The target is a bacterial metallopeptidase family protein: MRVTDEEFELLVEEALDSIPEGFHKYLQEVAVDVEDMPDAAVCRDLKIRDPRTLLGLYHGTPLTKRHVEAPFRYPERIVLYKANIENMCRSRARMVEQIRKTVLHEVGHHFGLGERQLRELGY

The starting binder is a nanobody, numbered sequentially along its chain: QLQLVESGGGLVQAGGSMRLSCAASGSVRYYAWGWHRQAPGKQRELVAAISGGEIEYDDSVKGRFTISRDNTKNTVYLQMNSLKVEDTAVYYCARLKANNYEPEYWGQGTQVTVSS

In silico complex, binder last:
């Protein structure tokens, strides 16, 4: 099911707001970006044959200052792949649930949480 | 559409303080935010950014300016202390992409004028 970029952001916010407060100490450390699809470099680096299967990805922040006036460092982020989430969901409620699962999985594993810990936090 | 409205600008004497506010029509909690400024005849420049747990400042304002946000009020702030005439500019709030701090949405700006 397709939604506008603005609608998708509202679904992302709803999903993140539904995550238990015990996990929010990890969410404070990351920002969310939305892209339609993973690019070819991401798929190659992860050995992904079908880019449609990747729903989200946690990125460490690469510091880059080389091409622009860039005195700033870039933060930790999670990228959600909108088109891939849309393609597997038939309702807004399903999208909210899928976004929540994707964030819990990517961010939780980055911070070393096991599957049992994620389930206790609402995974 | 996300709308950003800056307020709090005005006239202030050098050495004074001023707090800018950026009211967002949506959530501020999960995104990256920046304050930019544009002095007359100059390019718009990012002076402060907040994203996740990270805060960064341009060297020209470090130690004098503080960016913050209130997630319950959906507002981003810029506290400006020890103001200099060189800080005179139109100040813009922006939501940034976290990967490279490119602005996605801009406010209309608020004028800050620092007199000697």

Every structure here is modelled, and every verdict on binding comes from a prediction rather than a measurement.

## Design 1: p.Ser51Phe

In the binder's CDR2 loop, p.Ser51Phe is expected to reduce affinity. Serine only grazes the target's Ala31 and Pro75, whereas phenylalanine rests against Pro75. Elsewhere, the binder's Gln1 loses touch with target Glu6. The ring may be too bulky here, though the contacts offer no clear explanation. The starting design remains the running best.

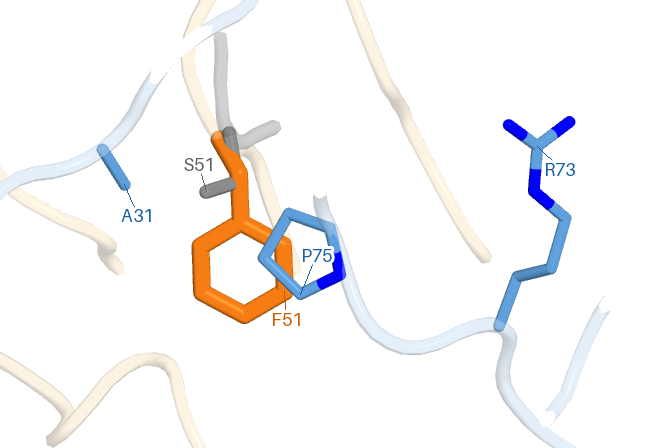
The p.Ser51Phe site, with the old side chain in gray, the new one in orange, and target Ala31, Arg73 and Pro75 in blue. The close-ups each come from a single predicted structure, whose polar contacts are dashed; only those that persist from model to model count as bonds in the text.

## Design 2: p.Tyr30Phe/p.Gly52Phe

Spanning CDR1 and CDR2, p.Tyr30Phe/p.Gly52Phe comes out far behind in the prediction. The binder's Tyr30 lies against Glu13 and Leu16 on a target helix and hydrogen-bonds to Asp17, while its Gly52 skims target residues Gln28 to Ala31. The variant cannot be placed reliably. Losing the hydroxyl, crowding the glycine site, or both could be responsible.

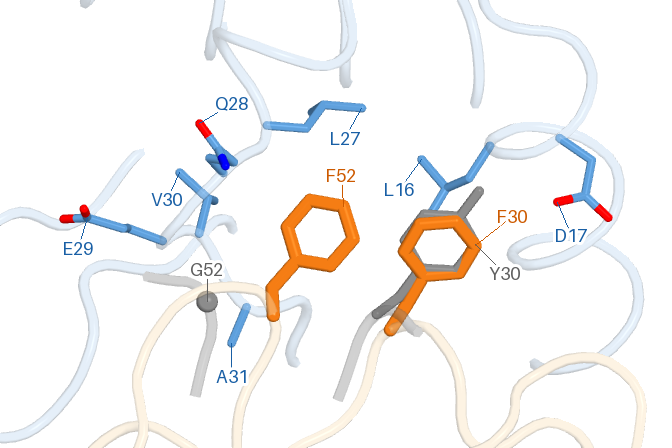
The p.Tyr30Phe/p.Gly52Phe pair with target Leu16, Asp17 and Leu27 through Ala31.

## Design 3: p.Ser51Asn

The CDR2 mutation p.Ser51Asn is predicted to be highly damaging. No dependable model of the complex emerges. Asparagine, like phenylalanine, is larger than serine, which suggests that the spot beside target Ala31 and Pro75 prefers something small.

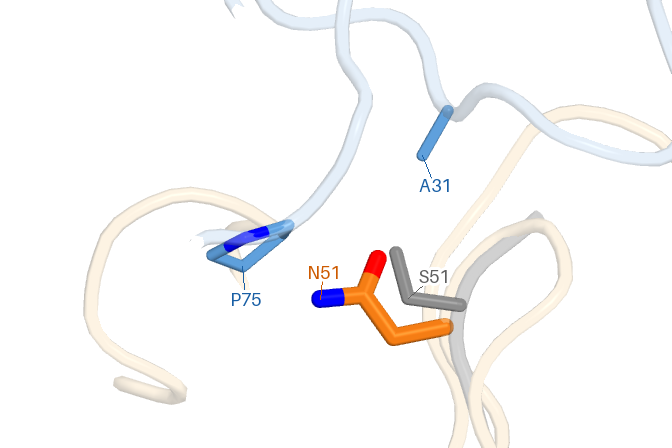
A view of p.Ser51Asn beside target Ala31 and Pro75.

## Design 4: p.Tyr30Asn

With p.Tyr30Asn in CDR1, the nanobody is predicted to bind far worse, and its position on the target becomes uncertain. Asparagine can form hydrogen bonds, but it probably lacks both the reach to meet target Asp17 and the broad face to cover Leu16.

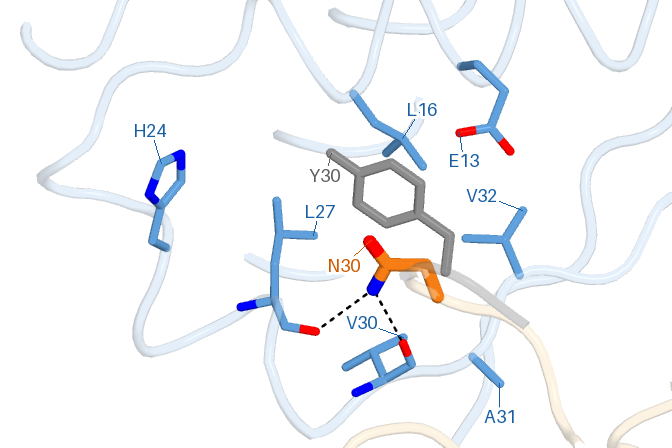
The p.Tyr30Asn site among target residues including Glu13, Leu16, His24 and Val32.

## Design 5: p.Ser27Gly

Also in CDR1, p.Ser27Gly is computed to be strongly unfavorable. Serine sits against target Glu13, and glycine substitutes a backbone hydrogen bond. Meanwhile, the binder's Tyr31 loses its own hydrogen bond to Glu13, and its Gln1 leaves target Glu6. Glycine's flexibility may loosen the loop along this helix.

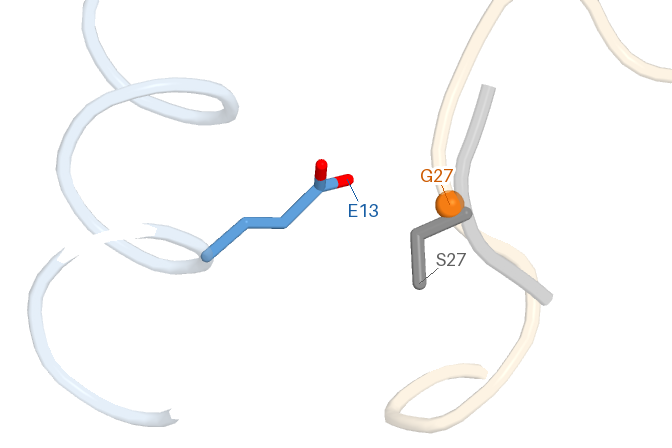
A close-up of p.Ser27Gly and target Glu13.

## Design 6: p.Asn99Ser

In CDR3, p.Asn99Ser is expected to enhance affinity. Both residues make a backbone hydrogen bond to target Asp33 and lean on Arg77, so these contacts do not explain the gain. The binder's Gln1 again leaves target Glu6, suggesting that this contact matters little. This design becomes the running best.

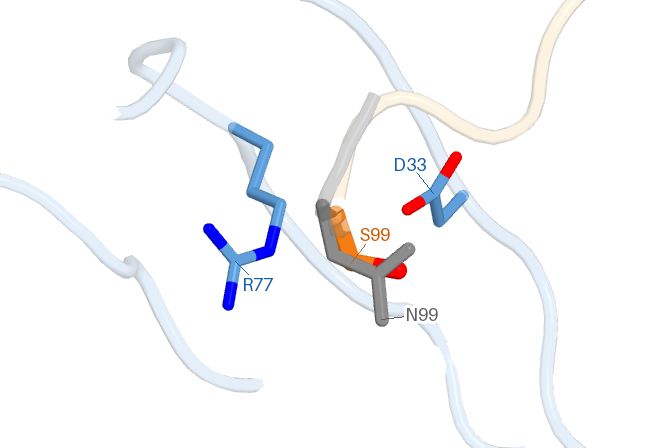
The p.Asn99Ser site with target Asp33 and Arg77.

## Design 7: p.Tyr30Gly/p.Tyr31Arg

The CDR1 pair p.Tyr30Gly/p.Tyr31Arg is expected to reduce affinity sharply. It removes the neighboring rings that press on the target helix and hydrogen-bond to its Asp17 and Glu13. Arginine might seem suited to that acidic surface, but the variant has no trustworthy placement, and the mutations' effects cannot be separated.

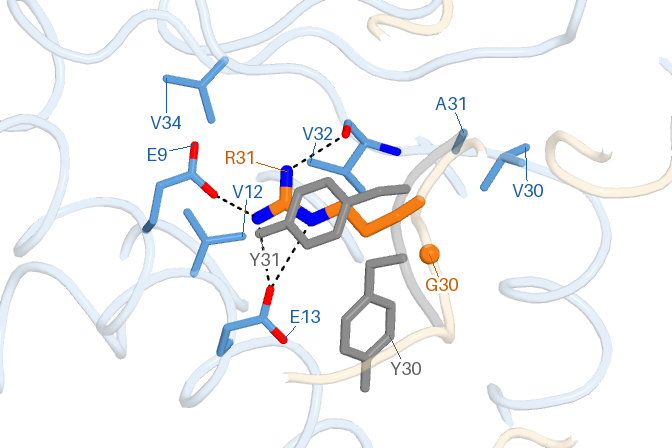
The p.Tyr30Gly/p.Tyr31Arg pair near target Glu9, Val12, Glu13, Val32 and Val34.

## Design 8: p.Arg29His

The prediction puts p.Arg29His, in CDR1, behind the running best. Arginine lies along target His24 and hydrogen-bonds to it, while histidine only brushes His24 and Gln28. The shorter, stiffer side chain may fit this site less comfortably.

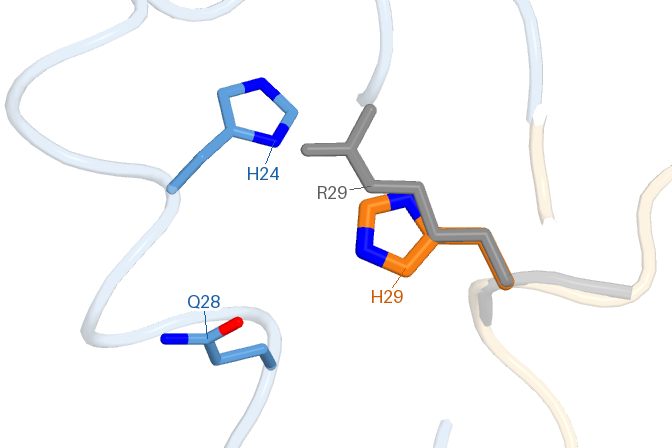
A view of p.Arg29His with target His24 and Gln28.

## Design 9: p.Tyr30Val

The CDR1 mutation p.Tyr30Val is predicted to be severely damaging. In the running best, the binder's Tyr30 touches target Glu13, Leu16 and His24, hydrogen-bonds to Asp17, and pairs backbone to backbone with Val32. Valine instead meets target Glu9, Val12 and Val32 as the nanobody shifts.

The binder's Ser27 and Arg29 pick up new contacts, but its Tyr31 leaves target Glu13, and Arg29 loses its hydrogen bond to target His24. A small hydrophobic residue apparently cannot hold the original arrangement.

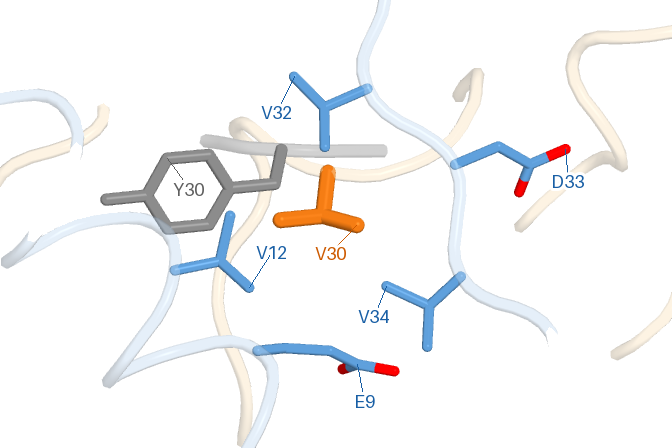
The p.Tyr30Val site, with the old binder laid onto the new pose, beside target Glu9, Val12 and Val32 through Val34.

## Design 10: p.Arg95Asn

With p.Arg95Asn in CDR3, the design is predicted to bind much worse. Arginine forms a salt bridge with Glu9 on the target helix, which short, neutral asparagine cannot reproduce. The modelled complex becomes unreliable, suggesting that this charge pair helps seat the nanobody.

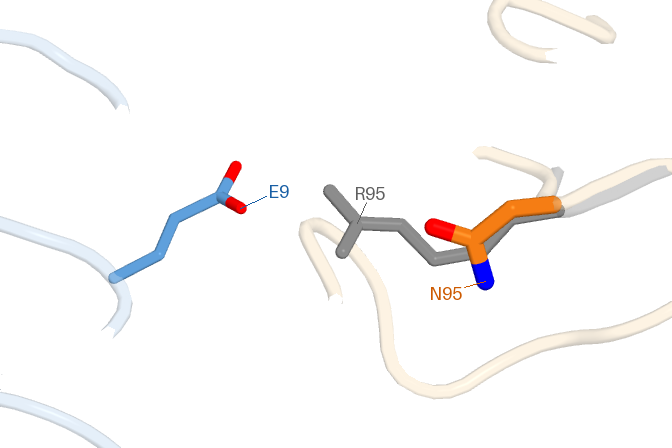
The p.Arg95Asn variant laid onto the earlier design's pose, with target Glu9.

## Design 11: p.Tyr30Met

Back in CDR1, p.Tyr30Met is computed to be unfavorable. The nanobody shifts, and methionine settles against target Glu9, Val12 and Val32, giving up tyrosine's hydrogen bonds. The binder's Tyr31 switches from target Glu13 to Glu9, and its Arg29 stops hydrogen-bonding to target His24. Hydrophobic bulk alone seems insufficient at position 30.

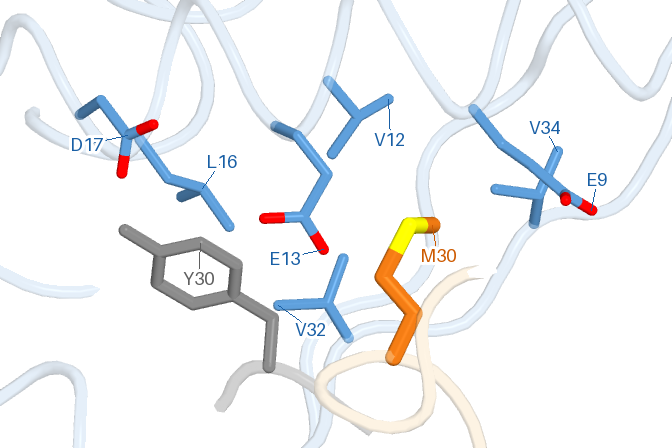
A close-up of p.Tyr30Met with target residues including Glu9, Val12, Asp17 and Val32.

## Design 12: p.Ser51Ala/p.Ser99Gly

Combining CDR2 and CDR3 changes, p.Ser51Ala/p.Ser99Gly comes out ahead in the prediction. Alanine nestles against target Pro75, which serine hardly reaches, and a methyl group plausibly suits that nonpolar ring. Glycine keeps the backbone hydrogen bond to target Asp33 but no longer touches Arg77.

The binder's Tyr30 and Tyr31 gain packing against target Val32, while its Gly53 loses a backbone bond to target Gln28 and its Lys97 a salt bridge to target Glu35. Neither mutation can be credited alone, and both pass into the running best.

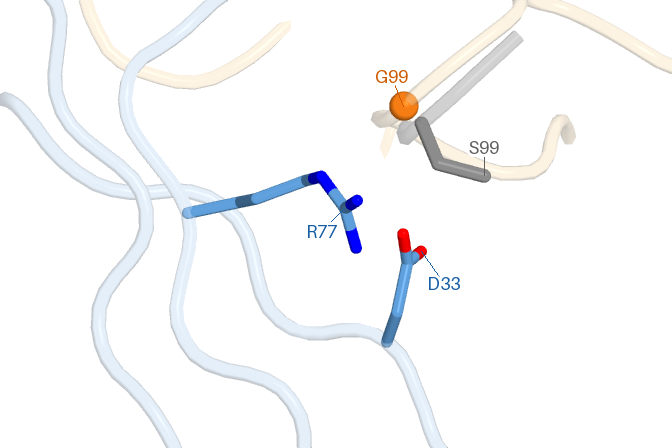
The p.Ser99Gly mutation with target Asp33 and Arg77.

## Design 13: p.Gly99Ala

In CDR3, p.Gly99Ala is predicted to be tolerated, with essentially no change. Alanine restores contact with target Arg77 and retains the backbone bond to Asp33. Touching Arg77 therefore seems to add little, and the running best keeps glycine.

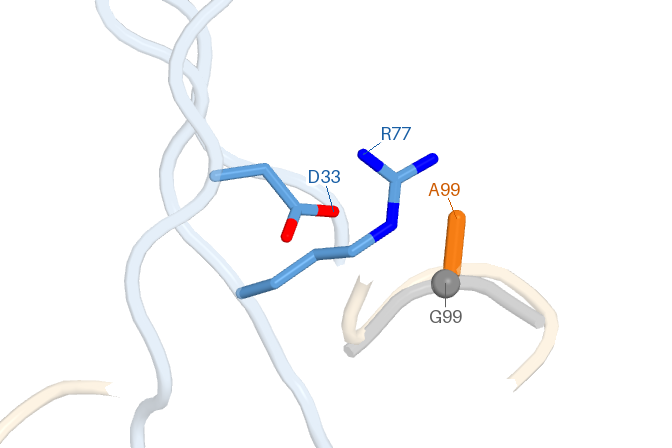
A view of p.Gly99Ala beside target Asp33 and Arg77.

## Design 14: p.Tyr30Arg/p.Tyr31Phe

The CDR1 pair p.Tyr30Arg/p.Tyr31Phe is expected to reduce affinity. Arginine preserves the backbone pairing with target Val32 and forms salt bridges with Glu13 and Asp17. Phenylalanine touches target Glu9 and Val32 but lacks the hydroxyl to bond with Glu13, and the binder's Arg29 loses its hydrogen bond to target His24. The new charge pairs apparently do not repay these losses, though either mutation could be responsible.

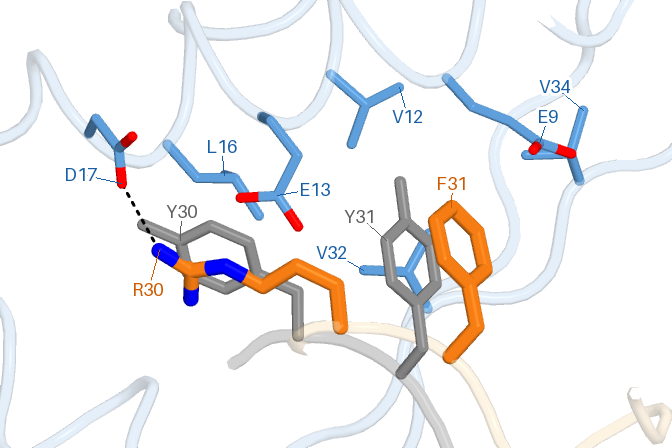
The p.Tyr30Arg/p.Tyr31Phe pair among target residues including Glu9, Glu13, Leu16, Asp17 and Val32.

## Design 15: p.Tyr31Trp

With p.Tyr31Trp in CDR1, the nanobody is predicted to bind better. Tryptophan keeps tyrosine's contacts with target Glu13 and Val32 and extends to Glu9, Val12 and Val34. Its larger ring system seems well suited to the valine patch between helix and strand, while its ring NH can maintain the hydrogen bond to Glu13.

The binder's Tyr105 also gains a hydrogen bond to target Glu9, although its Tyr30 gives up packing against target Val32. Trp31 joins the running best.

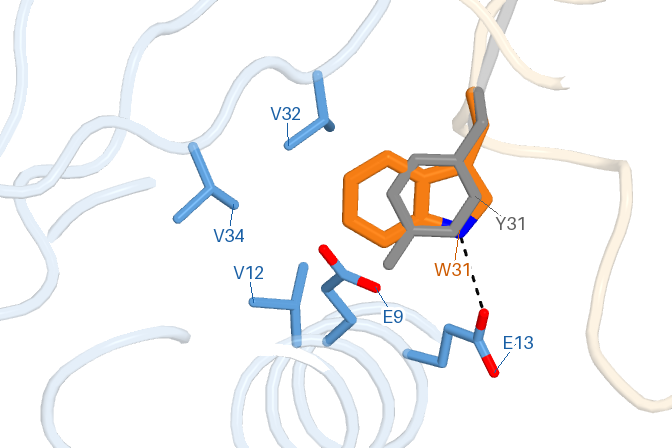
The p.Tyr31Trp site with target Glu9, Val12, Glu13, Val32 and Val34.

## Design 16: p.Arg29Gln

The CDR1 mutation p.Arg29Gln comes out about level in the prediction. Glutamine gives up arginine's hydrogen bond to target His24 and scarcely meets that residue. The bond thus looks dispensable, and histidine's earlier setback may owe more to its shape. The running best retains arginine.

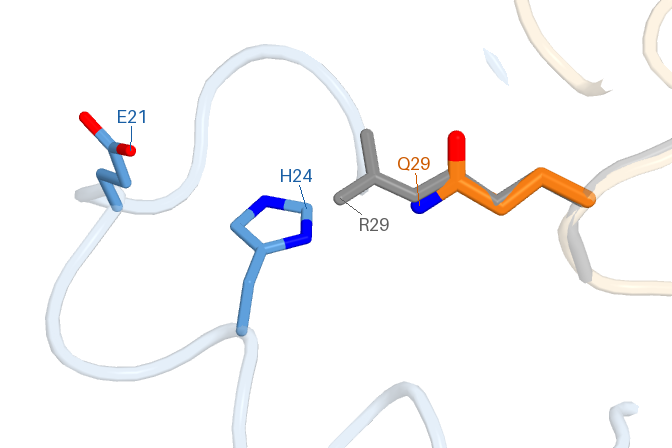
A close-up of p.Arg29Gln with target Glu21 and His24.

## Design 17: p.Gly99Ala/p.Asn100Thr

In CDR3, p.Gly99Ala/p.Asn100Thr is computed to be roughly neutral. Alanine again touches target Arg77 and keeps the backbone bond to Asp33. Threonine, like asparagine, only skims target Tyr74, so little seems to depend on it. Neither mutation is carried forward.

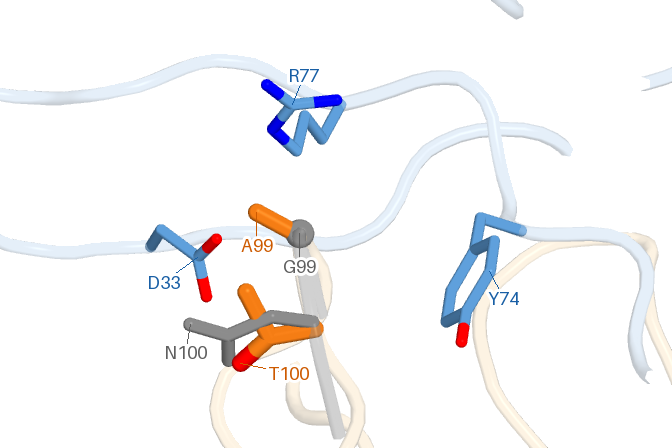
The p.Gly99Ala/p.Asn100Thr pair with target Asp33, Tyr74 and Arg77.

## What the predictions favor

The best overall is design 15, which carries p.Tyr31Trp/p.Ser51Ala/p.Asn99Gly and is predicted to bind far better than the start: QLQLVESGGGLVQAGGSMRLSCAASGSVRYWAWGWHRQAPGKQRELVAAIAGGEIEYDDSVKGRFTISRDNTKNTVYLQMNSLKVEDTAVYYCARLKAGNYEPEYWGQGTQVTVSS

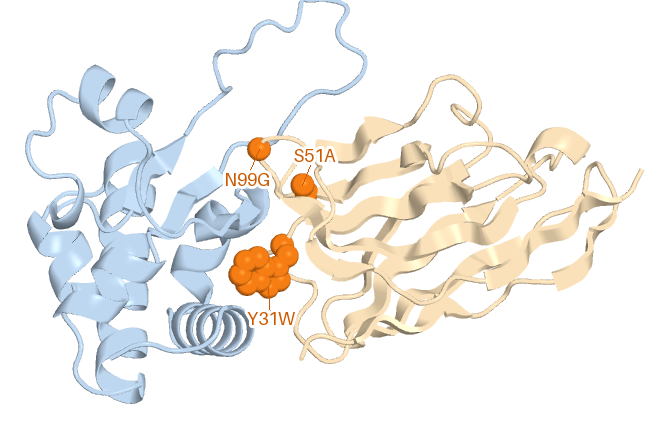
The whole final complex, with the target in pale blue, the binder in pale orange and the side chains that differ from the start as orange spheres.

The predictions favor a binder whose CDR1 covers the target's helix and neighboring strand with aromatic side chains that also donate hydrogen bonds. Tyrosine at binder position 30 reaches target Asp17, and every design replacing it falls behind. Tryptophan at position 31 spans the target's valine patch while bonding to Glu13. The binder's Ser27 and Arg95 support this pair by engaging target Glu13 and Glu9, respectively.

Small residues are favored at binder position 51, beside target Pro75, and at position 99, where the backbone bonds to target Asp33 and glycine or alanine serves about equally. Position 29 accepts arginine or glutamine, and position 100 appears permissive. In the final model, the binder's Glu54 and Glu56 pair with target Arg73, and its Tyr101 covers target Phe72, Tyr74 and Pro75, though no mutation tests these positions.

The changes to avoid in the binder, according to the predictions, are replacing Tyr30, removing the charge at 95, putting glycine at 27 or histidine at 29, and enlarging the side chain at 51.